Side-chain replacements in a minibinder against sirohydrochlorin cobaltochelatase

The target was sirohydrochlorin cobaltochelatase from Methanocorpusculaceae, with the sequence: MINPAGKYYSMTKCRILLIGHGSRSGESAEVLEKTASFMQELSDHPIHHAFLEFTAPSVPEALCALKKTDAEELVVVPMLLAKGTHTEKTIPELLGLPAGEKSGSIRFADGRTVPVRCAEPLGADRRIAEILLQRAEDLSA

The starting design was a 66-residue minibinder: MMTEEEKDIALLERIIELLEKNPEVDPRKFLAEFKKIDILINDEYTREDIIKFLKGSVKYLKALIQ

A model of the two together, with the target as the first chain:
Amino acid sequence: MINPAGKYYSMTKCRILLIGHGSRSGESAEVLEKTASFMQELSDHPIHHAFLEFTAPSVPEALCALKKTDAEELVVVPMLLAKGTHTEKTIPELLGLPAGEKSGSIRFADGRTVPVRCAEPLGADRRIAEILLQRAEDLSA
Amino acid sequence: MMTEEEKDIALLERIIELLEKNPEVDPRKFLAEFKKIDILINDEYTREDIIKFLKGSVKYLKALIQ
């Protein structure tokens, strides 16, 4: 990891895959897509997204596209509130990771083996509490 | 010569057109084609869910090449 001065002694090209659940109605898709857009405003790494069900692109679709890029590392981030079947089983299996593993590697289209790591879900966070309190306070205005 | 993405778009657009014009055709007849292009469909998807998903996949693939 590179220091705050912004210098990288490793030219690692990282791509981030944001994964959401998806829904038939499309409303959760809009939320995920907008969140990915906000993440892109905050990051020099390309931000990609995919959905687990009902909404394109699926995780396999997004992975197929990512495997054709020049990425040297893939970081997978679930936009899910807490640990569950998706974070502990479904997503790792879709990435082809060994059973019980949240890190490993995948073969890219050009033959490279690229490291993959899954982040933890959101969990409890003061920033989430602040958002929720604001929603409650909006009703008092 | 068409790229892989362009071939996938063309195939999906043909399948979508077929399904919209022929309500009796079961979209699951195309599961092999879906797997080849990494489309993930499970048993819970209705006919309408599948068609909507395919249209989303076309939009996604078009964005990749432009």

The site comprised the target's loop residues Arg24 and Leu52 to Ser58, and a helical stretch from Pro60 to Lys68. The binder met it with its first and third helices and the loop preceding the third. All structures and outcomes were computed, and none was confirmed by experiment. Each trial modified the current lead, initially the starting design, and was judged against it.

The first trial replaced binder loop residues Glu44 with Met and Tyr45 with Val. Glu44 had hydrogen-bonded through its backbone to target Arg24, while Tyr45 had rested against target Phe54 and hydrogen-bonded to its backbone. Predicted affinity fell sharply, and no reliable complex emerged. Losing the tyrosine's ring and hydroxyl was a plausible cause, although the replacements were not separated.

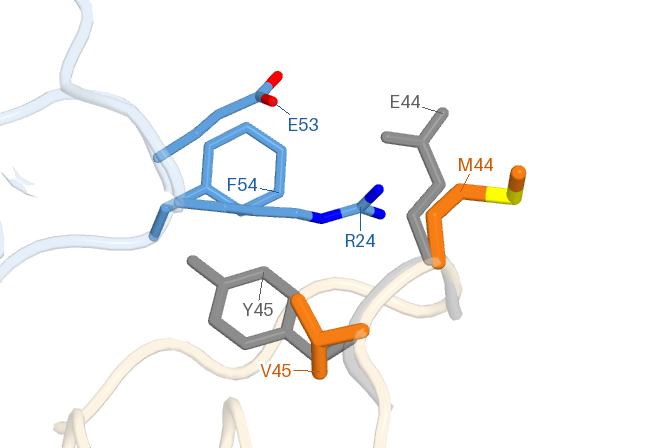
Glu44 to Met and Tyr45 to Val near target Arg24, Glu53 and Phe54, with old side chains gray, new ones orange and target residues blue. These views use one predicted model apiece and draw its polar contacts as dashes; a bond that most other predictions lack is treated as absent in the text.

The second trial changed Leu40 to Val and Phe53 to Ser. Leu40, in the loop, had touched target Pro60; Phe53, in the third helix, had covered target Phe54, Thr55, Ala56 and Ser58. The pair was predicted to be strongly deleterious. With no dependable pose to inspect, the cause remained unclear.

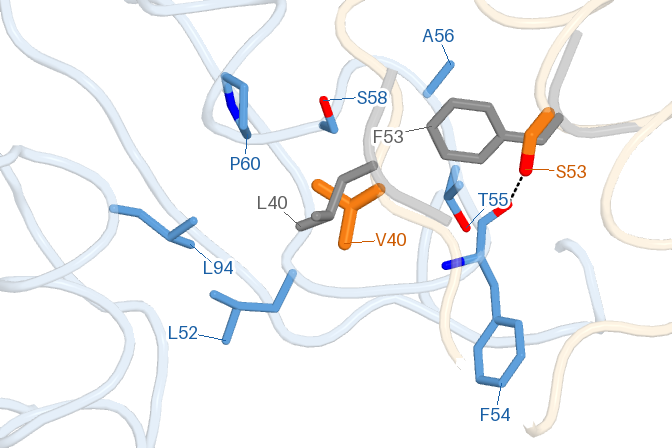
Leu40 to Val and Phe53 to Ser near target Phe54, Thr55, Ala56 and Pro60.

Tyr60 to His altered a third-helix residue lying against target Pro57 and Glu61. It was predicted to weaken binding. Histidine kept only the Pro57 contact, suggesting that the smaller ring could not span this surface.

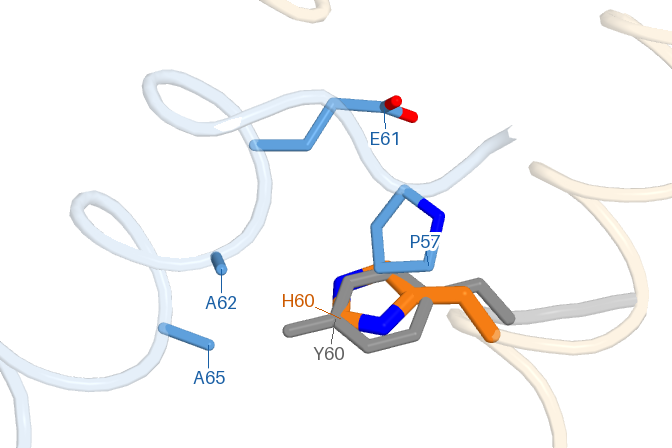
Tyr60 to His beside target Pro57 and Glu61.

Next came Asp38 to Asn, in the loop. The aspartate had contacted target Pro60 and Glu61 and formed a backbone hydrogen bond to Ser58. Predicted affinity rose, and this design became the current lead. The contacts were unchanged, so the benefit probably came from removing a negative charge beside the target's Glu61 while preserving side-chain shape.

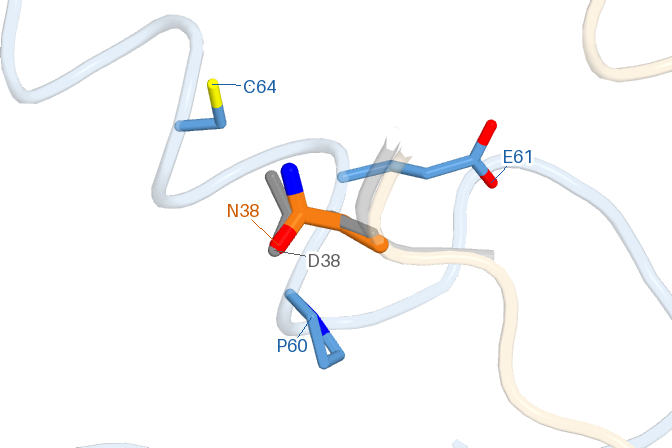
Asp38 to Asn beside target Pro60, Glu61 and Cys64.

The fifth trial combined Leu40 to Phe, at the contact with target Pro60, and Asn42 to Ser, at a loop position grazing target Glu53. The combination was predicted to be neutral and was not kept. Phe40 still met Pro60, and Ser42 had no stable partner. Binder Phe53 gained contact with target Glu61, perhaps offsetting Asn38's lost contacts with Ser58 and Glu61.

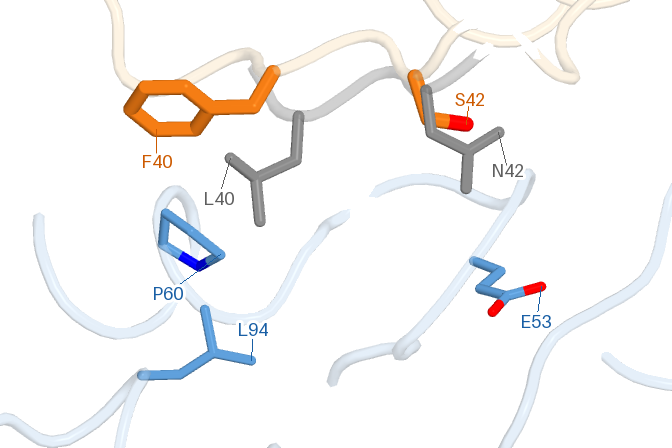
Leu40 to Phe and Asn42 to Ser near target Glu53, Pro60 and Leu94.

Ile39 to Lys was then paired with Phe53 to Leu. Ile39 had leaned from the loop onto target Glu61, and Phe53 onto the target's Phe54 to Ser58 segment. Together they were predicted to impair binding. Lys39 found no lasting partner, and Leu53 reached only Thr55 and Ala56. Binder Asn38 lost its contacts while Lys36 engaged target Ser58 and Cys64, suggesting an unfavorable shift of the loop.

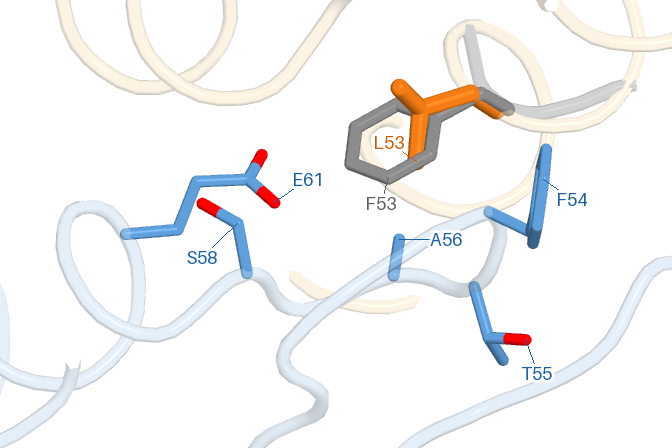
Phe53 to Leu beside target Phe54, Thr55, Ala56 and Ser58.

The seventh trial changed Lys29 to Gln, in the second helix and without a regular target partner, and Leu40 to Ser, at the Pro60 contact. Predicted affinity held steady, and the current lead stayed. Neither new residue engaged the target consistently, implying that leucine's contact with Pro60 was dispensable.

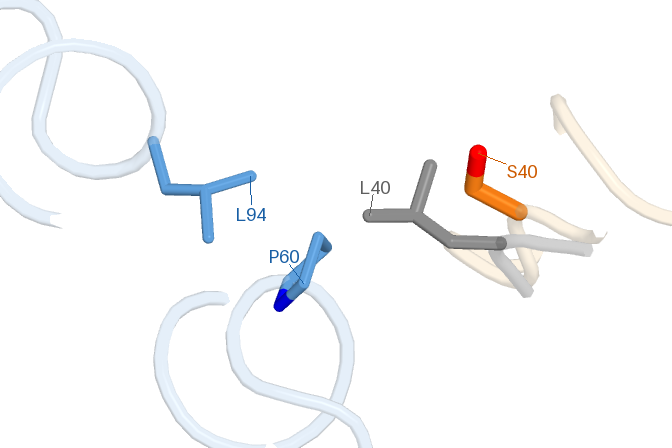
Leu40 to Ser near target Pro60 and Leu94.

Asp49 to Asn and Leu64 to Arg both lay in the third helix. Asp49 had formed a salt bridge with target Arg24, and Leu64 had touched target Ala65. Binding was predicted to weaken greatly, and the model gave no trustworthy pose. Neutralizing the aspartate or putting a long, charged side chain against alanine could each have contributed.

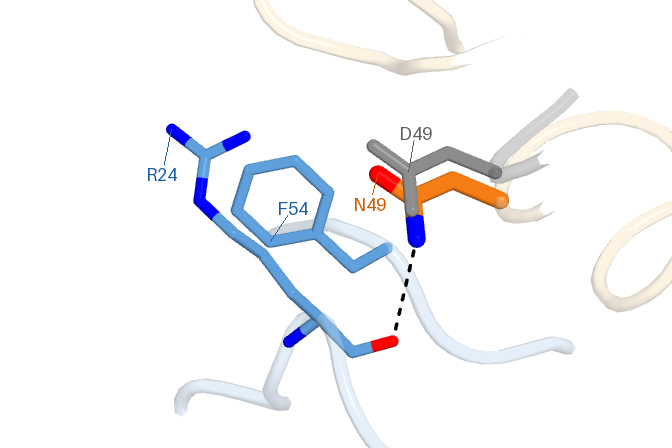
Asp49 to Asn beside target Arg24 and Phe54.

The ninth trial changed only Phe53 to Asn, removing the ring that covered the target's Phe54 to Ser58 segment. This was predicted to be neutral and was not retained. Asn53 merely brushed target Phe54, Thr55 and Ala56; binder Leu40 gained contact with Ser58, and Ile39 left Glu61. An aromatic ring was apparently unnecessary here.

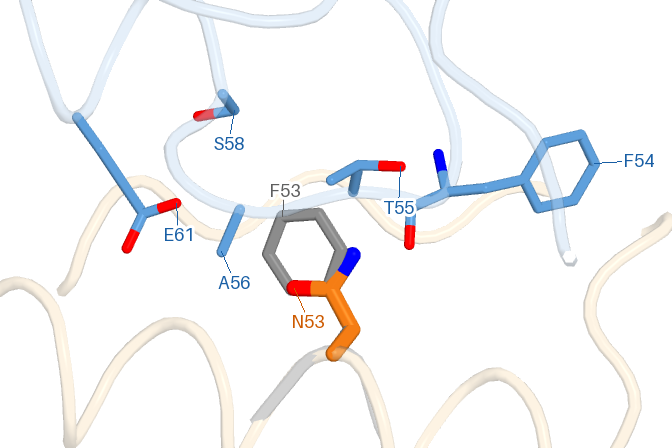
Phe53 to Asn beside target Phe54, Thr55 and Ala56.

Phe53 to Trp placed a larger ring against the same segment. Predicted affinity dropped steeply. Tryptophan touched target Ala56 and Ser58 and hydrogen-bonded to Glu61, but contact with Phe54 and Thr55 disappeared, as did that between binder Leu40 and target Pro60. Its bulk may have disturbed the fit of the surrounding interface.

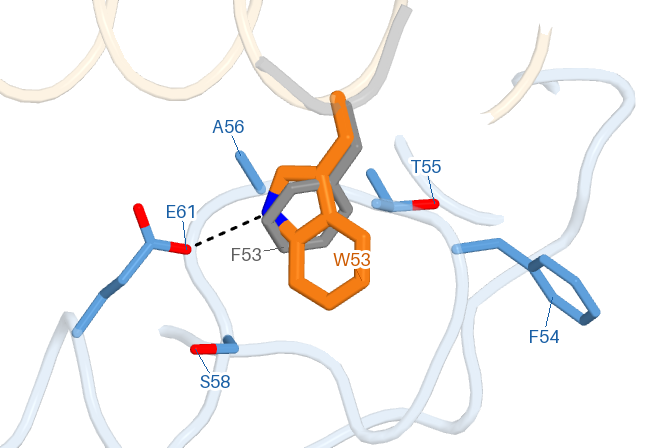
Phe53 to Trp beside target Ala56, Ser58 and Glu61.

The eleventh trial joined Ile37 to Met, at a second-helix position skimming target Glu61, with Phe53 to Lys, against the same target segment. The pair was predicted to strengthen binding, and both entered the current lead. Met37 remained marginal, whereas Lys53 lay along target Phe54 and Thr55 and hydrogen-bonded to Ser58. In the binder loop, Asn38 traded its Ser58 bond for a backbone pairing with Glu61, Leu40's backbone bonded to Ser58, Tyr45 bonded to Glu53, and Glu44 withdrew from Arg24 and the like-charged Glu53. Lysine's flexible stem and charged tip plausibly suited this partly acidic surface, though its effect was not isolated.

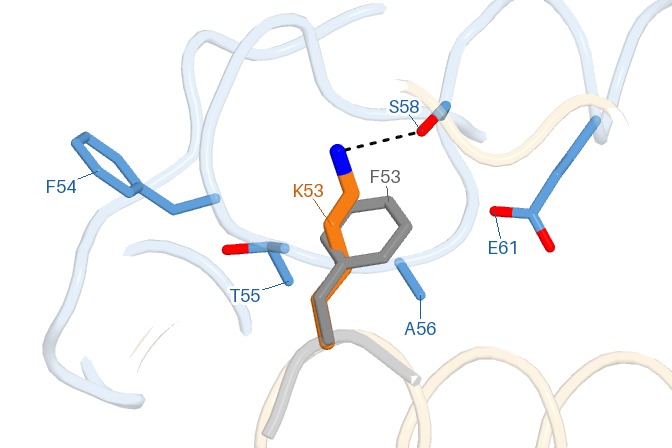
Phe53 to Lys beside target Phe54, Thr55, Ser58 and Glu61.

Tyr45 to Trp followed, at a residue now hydrogen-bonded to target Glu53 as well as the Phe54 backbone. The replacement was predicted to be severely deleterious. Tryptophan touched both residues but bonded to neither, and binder Leu40 and Lys53 lost their bonds to Ser58. A Lys53 salt bridge to target Glu61 did not compensate. Tyrosine's hydroxyl and size probably mattered more than aromatic surface alone.

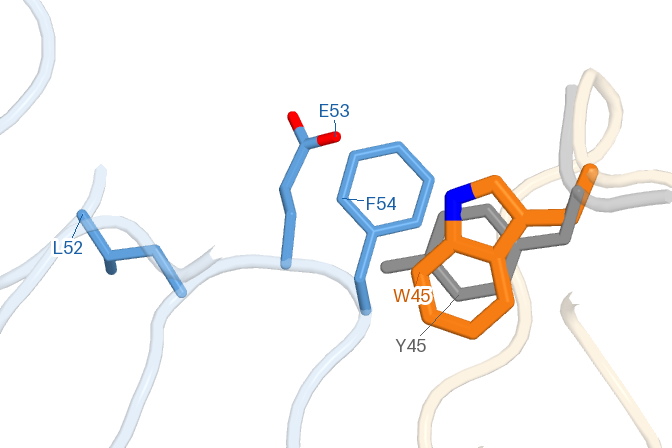
Tyr45 to Trp beside target Leu52, Glu53 and Phe54.

The thirteenth trial changed Glu5 to Gly and Leu40 to Tyr. Glu5, in the first helix, had formed a salt bridge with target Lys68, and Leu40 now rested on target Ser58. Predicted affinity fell. Gly5 offered no stable contact, and Tyr40 kept only the backbone bond to Ser58. Given the earlier tolerance at position 40, the lost salt bridge or glycine's poor helix propensity seemed the likelier cause.

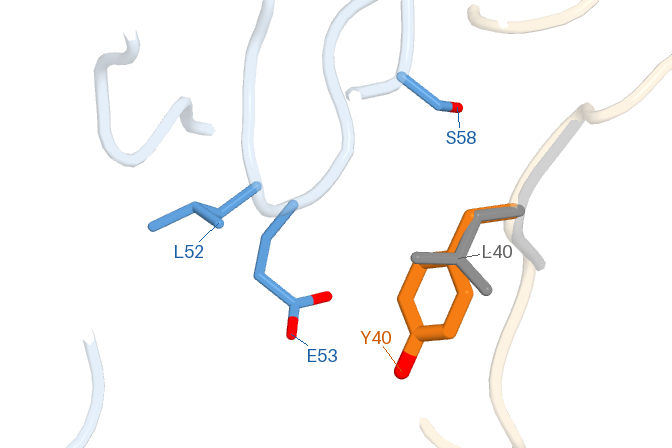
Leu40 to Tyr near target Leu52, Glu53 and Ser58.

Asp49 to Leu changed a residue that touched target Phe54 and paired with the charge of Arg24. It was predicted to impair binding. Leucine still contacted both but could not form the salt bridge, and binder Tyr45 lost its bond to target Glu53. The negative charge therefore appeared valuable.

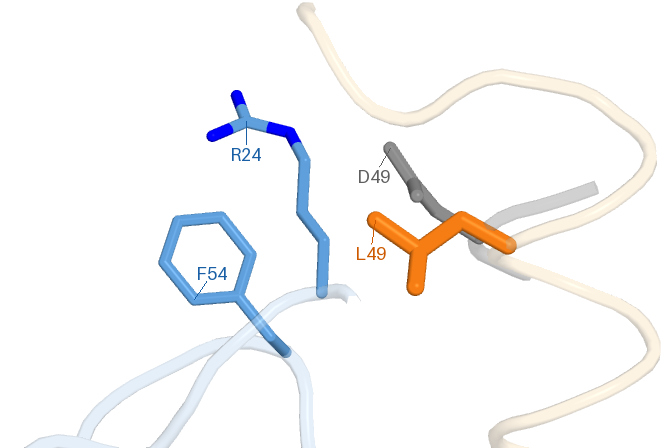
Asp49 to Leu beside target Arg24 and Phe54.

Glu44 to Asp shortened a residue now only brushing target Arg24, and the accompanying Tyr60 to Asn removed the ring over target Pro57 and Glu61. Predicted affinity fell drastically, leaving no credible pose. The earlier histidine result made Tyr60 the more likely source, without excluding Glu44.

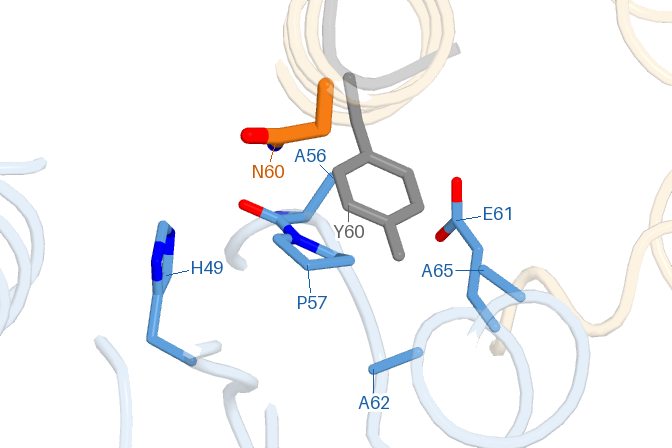
Tyr60 to Asn near target Pro57, Glu61 and Ala65.

Asn42 to Phe replaced a loop residue that now hydrogen-bonded to target Glu53. The change was predicted to be neutral and was set aside. Phenylalanine lay against Glu53, perhaps making up for the hydrogen bonds to it lost by both Asn42 and Tyr45.

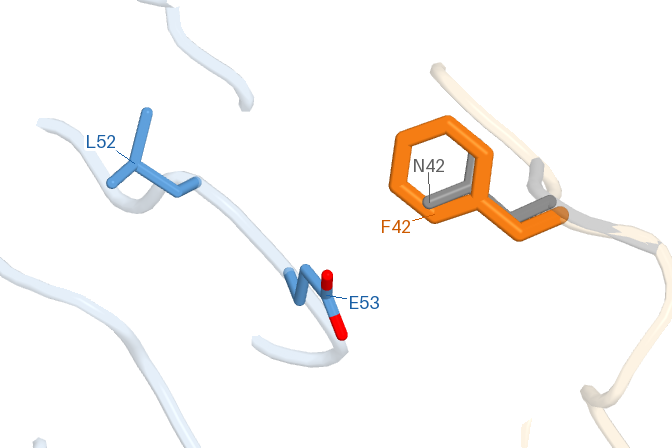
Asn42 to Phe beside target Leu52 and Glu53.

The seventeenth trial changed Glu4 to Lys and Ile39 to Phe. Glu4 had formed a salt bridge from the first helix to target Lys68, and Ile39 had touched target Glu61. The pair was predicted to weaken binding. Lys4 scarcely reached Lys68, Phe39 had no consistent contact, and binder Asn38, Leu40 and Lys53 lost their recently gained hydrogen bonds. Charge repulsion and a displaced loop were both possible explanations.

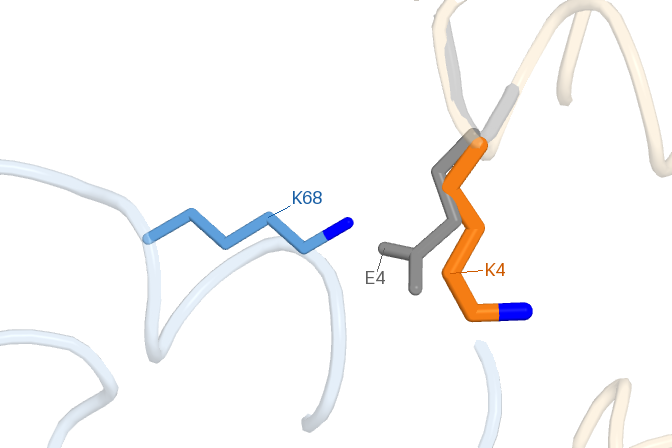
Glu4 to Lys beside target Lys68.

The best design came from the eleventh trial and carried Ile37 to Met, Asp38 to Asn and Phe53 to Lys. Its interface was modelled with confidence, and its predicted binding was far better than at the start. Its sequence was: MMTEEEKDIALLERIIELLEKNPEVDPRKFLAEFKKMNILINDEYTREDIIKKLKGSVKYLKALIQ

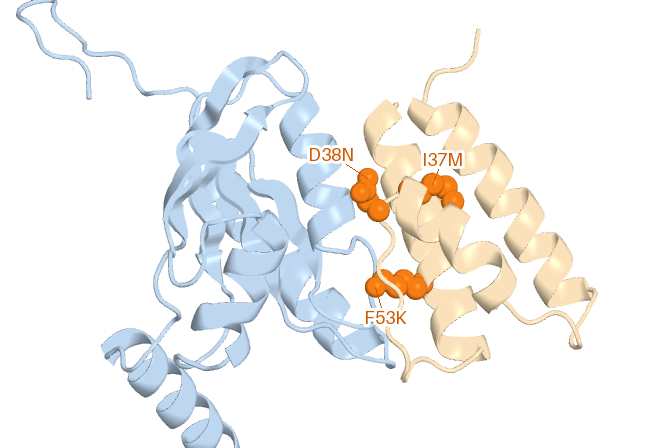
The final complex, with the target pale blue, the binder pale orange and side chains differing from the start as orange spheres.

Overall, the predictions favored tyrosine at binder position 45, bonding to the target's Glu53 and Phe54 backbone, and tyrosine at position 60, spanning Pro57 and Glu61. They favored aspartate at 49 opposite target Arg24, and neutral asparagine over aspartate at 38 beside Glu61. At binder position 53 they favored lysine reaching target Ser58, at least alongside Met37. Paired replacements gave weaker support for keeping Glu4 and Glu5 opposite target Lys68, Ile39 against Glu61 and Leu64 against Ala65, while binder positions 40 and 42 tolerated some variety. The predictions argued against tryptophan at 45 or 53, smaller side chains at 60, and removing the acidic partners of the target's basic residues.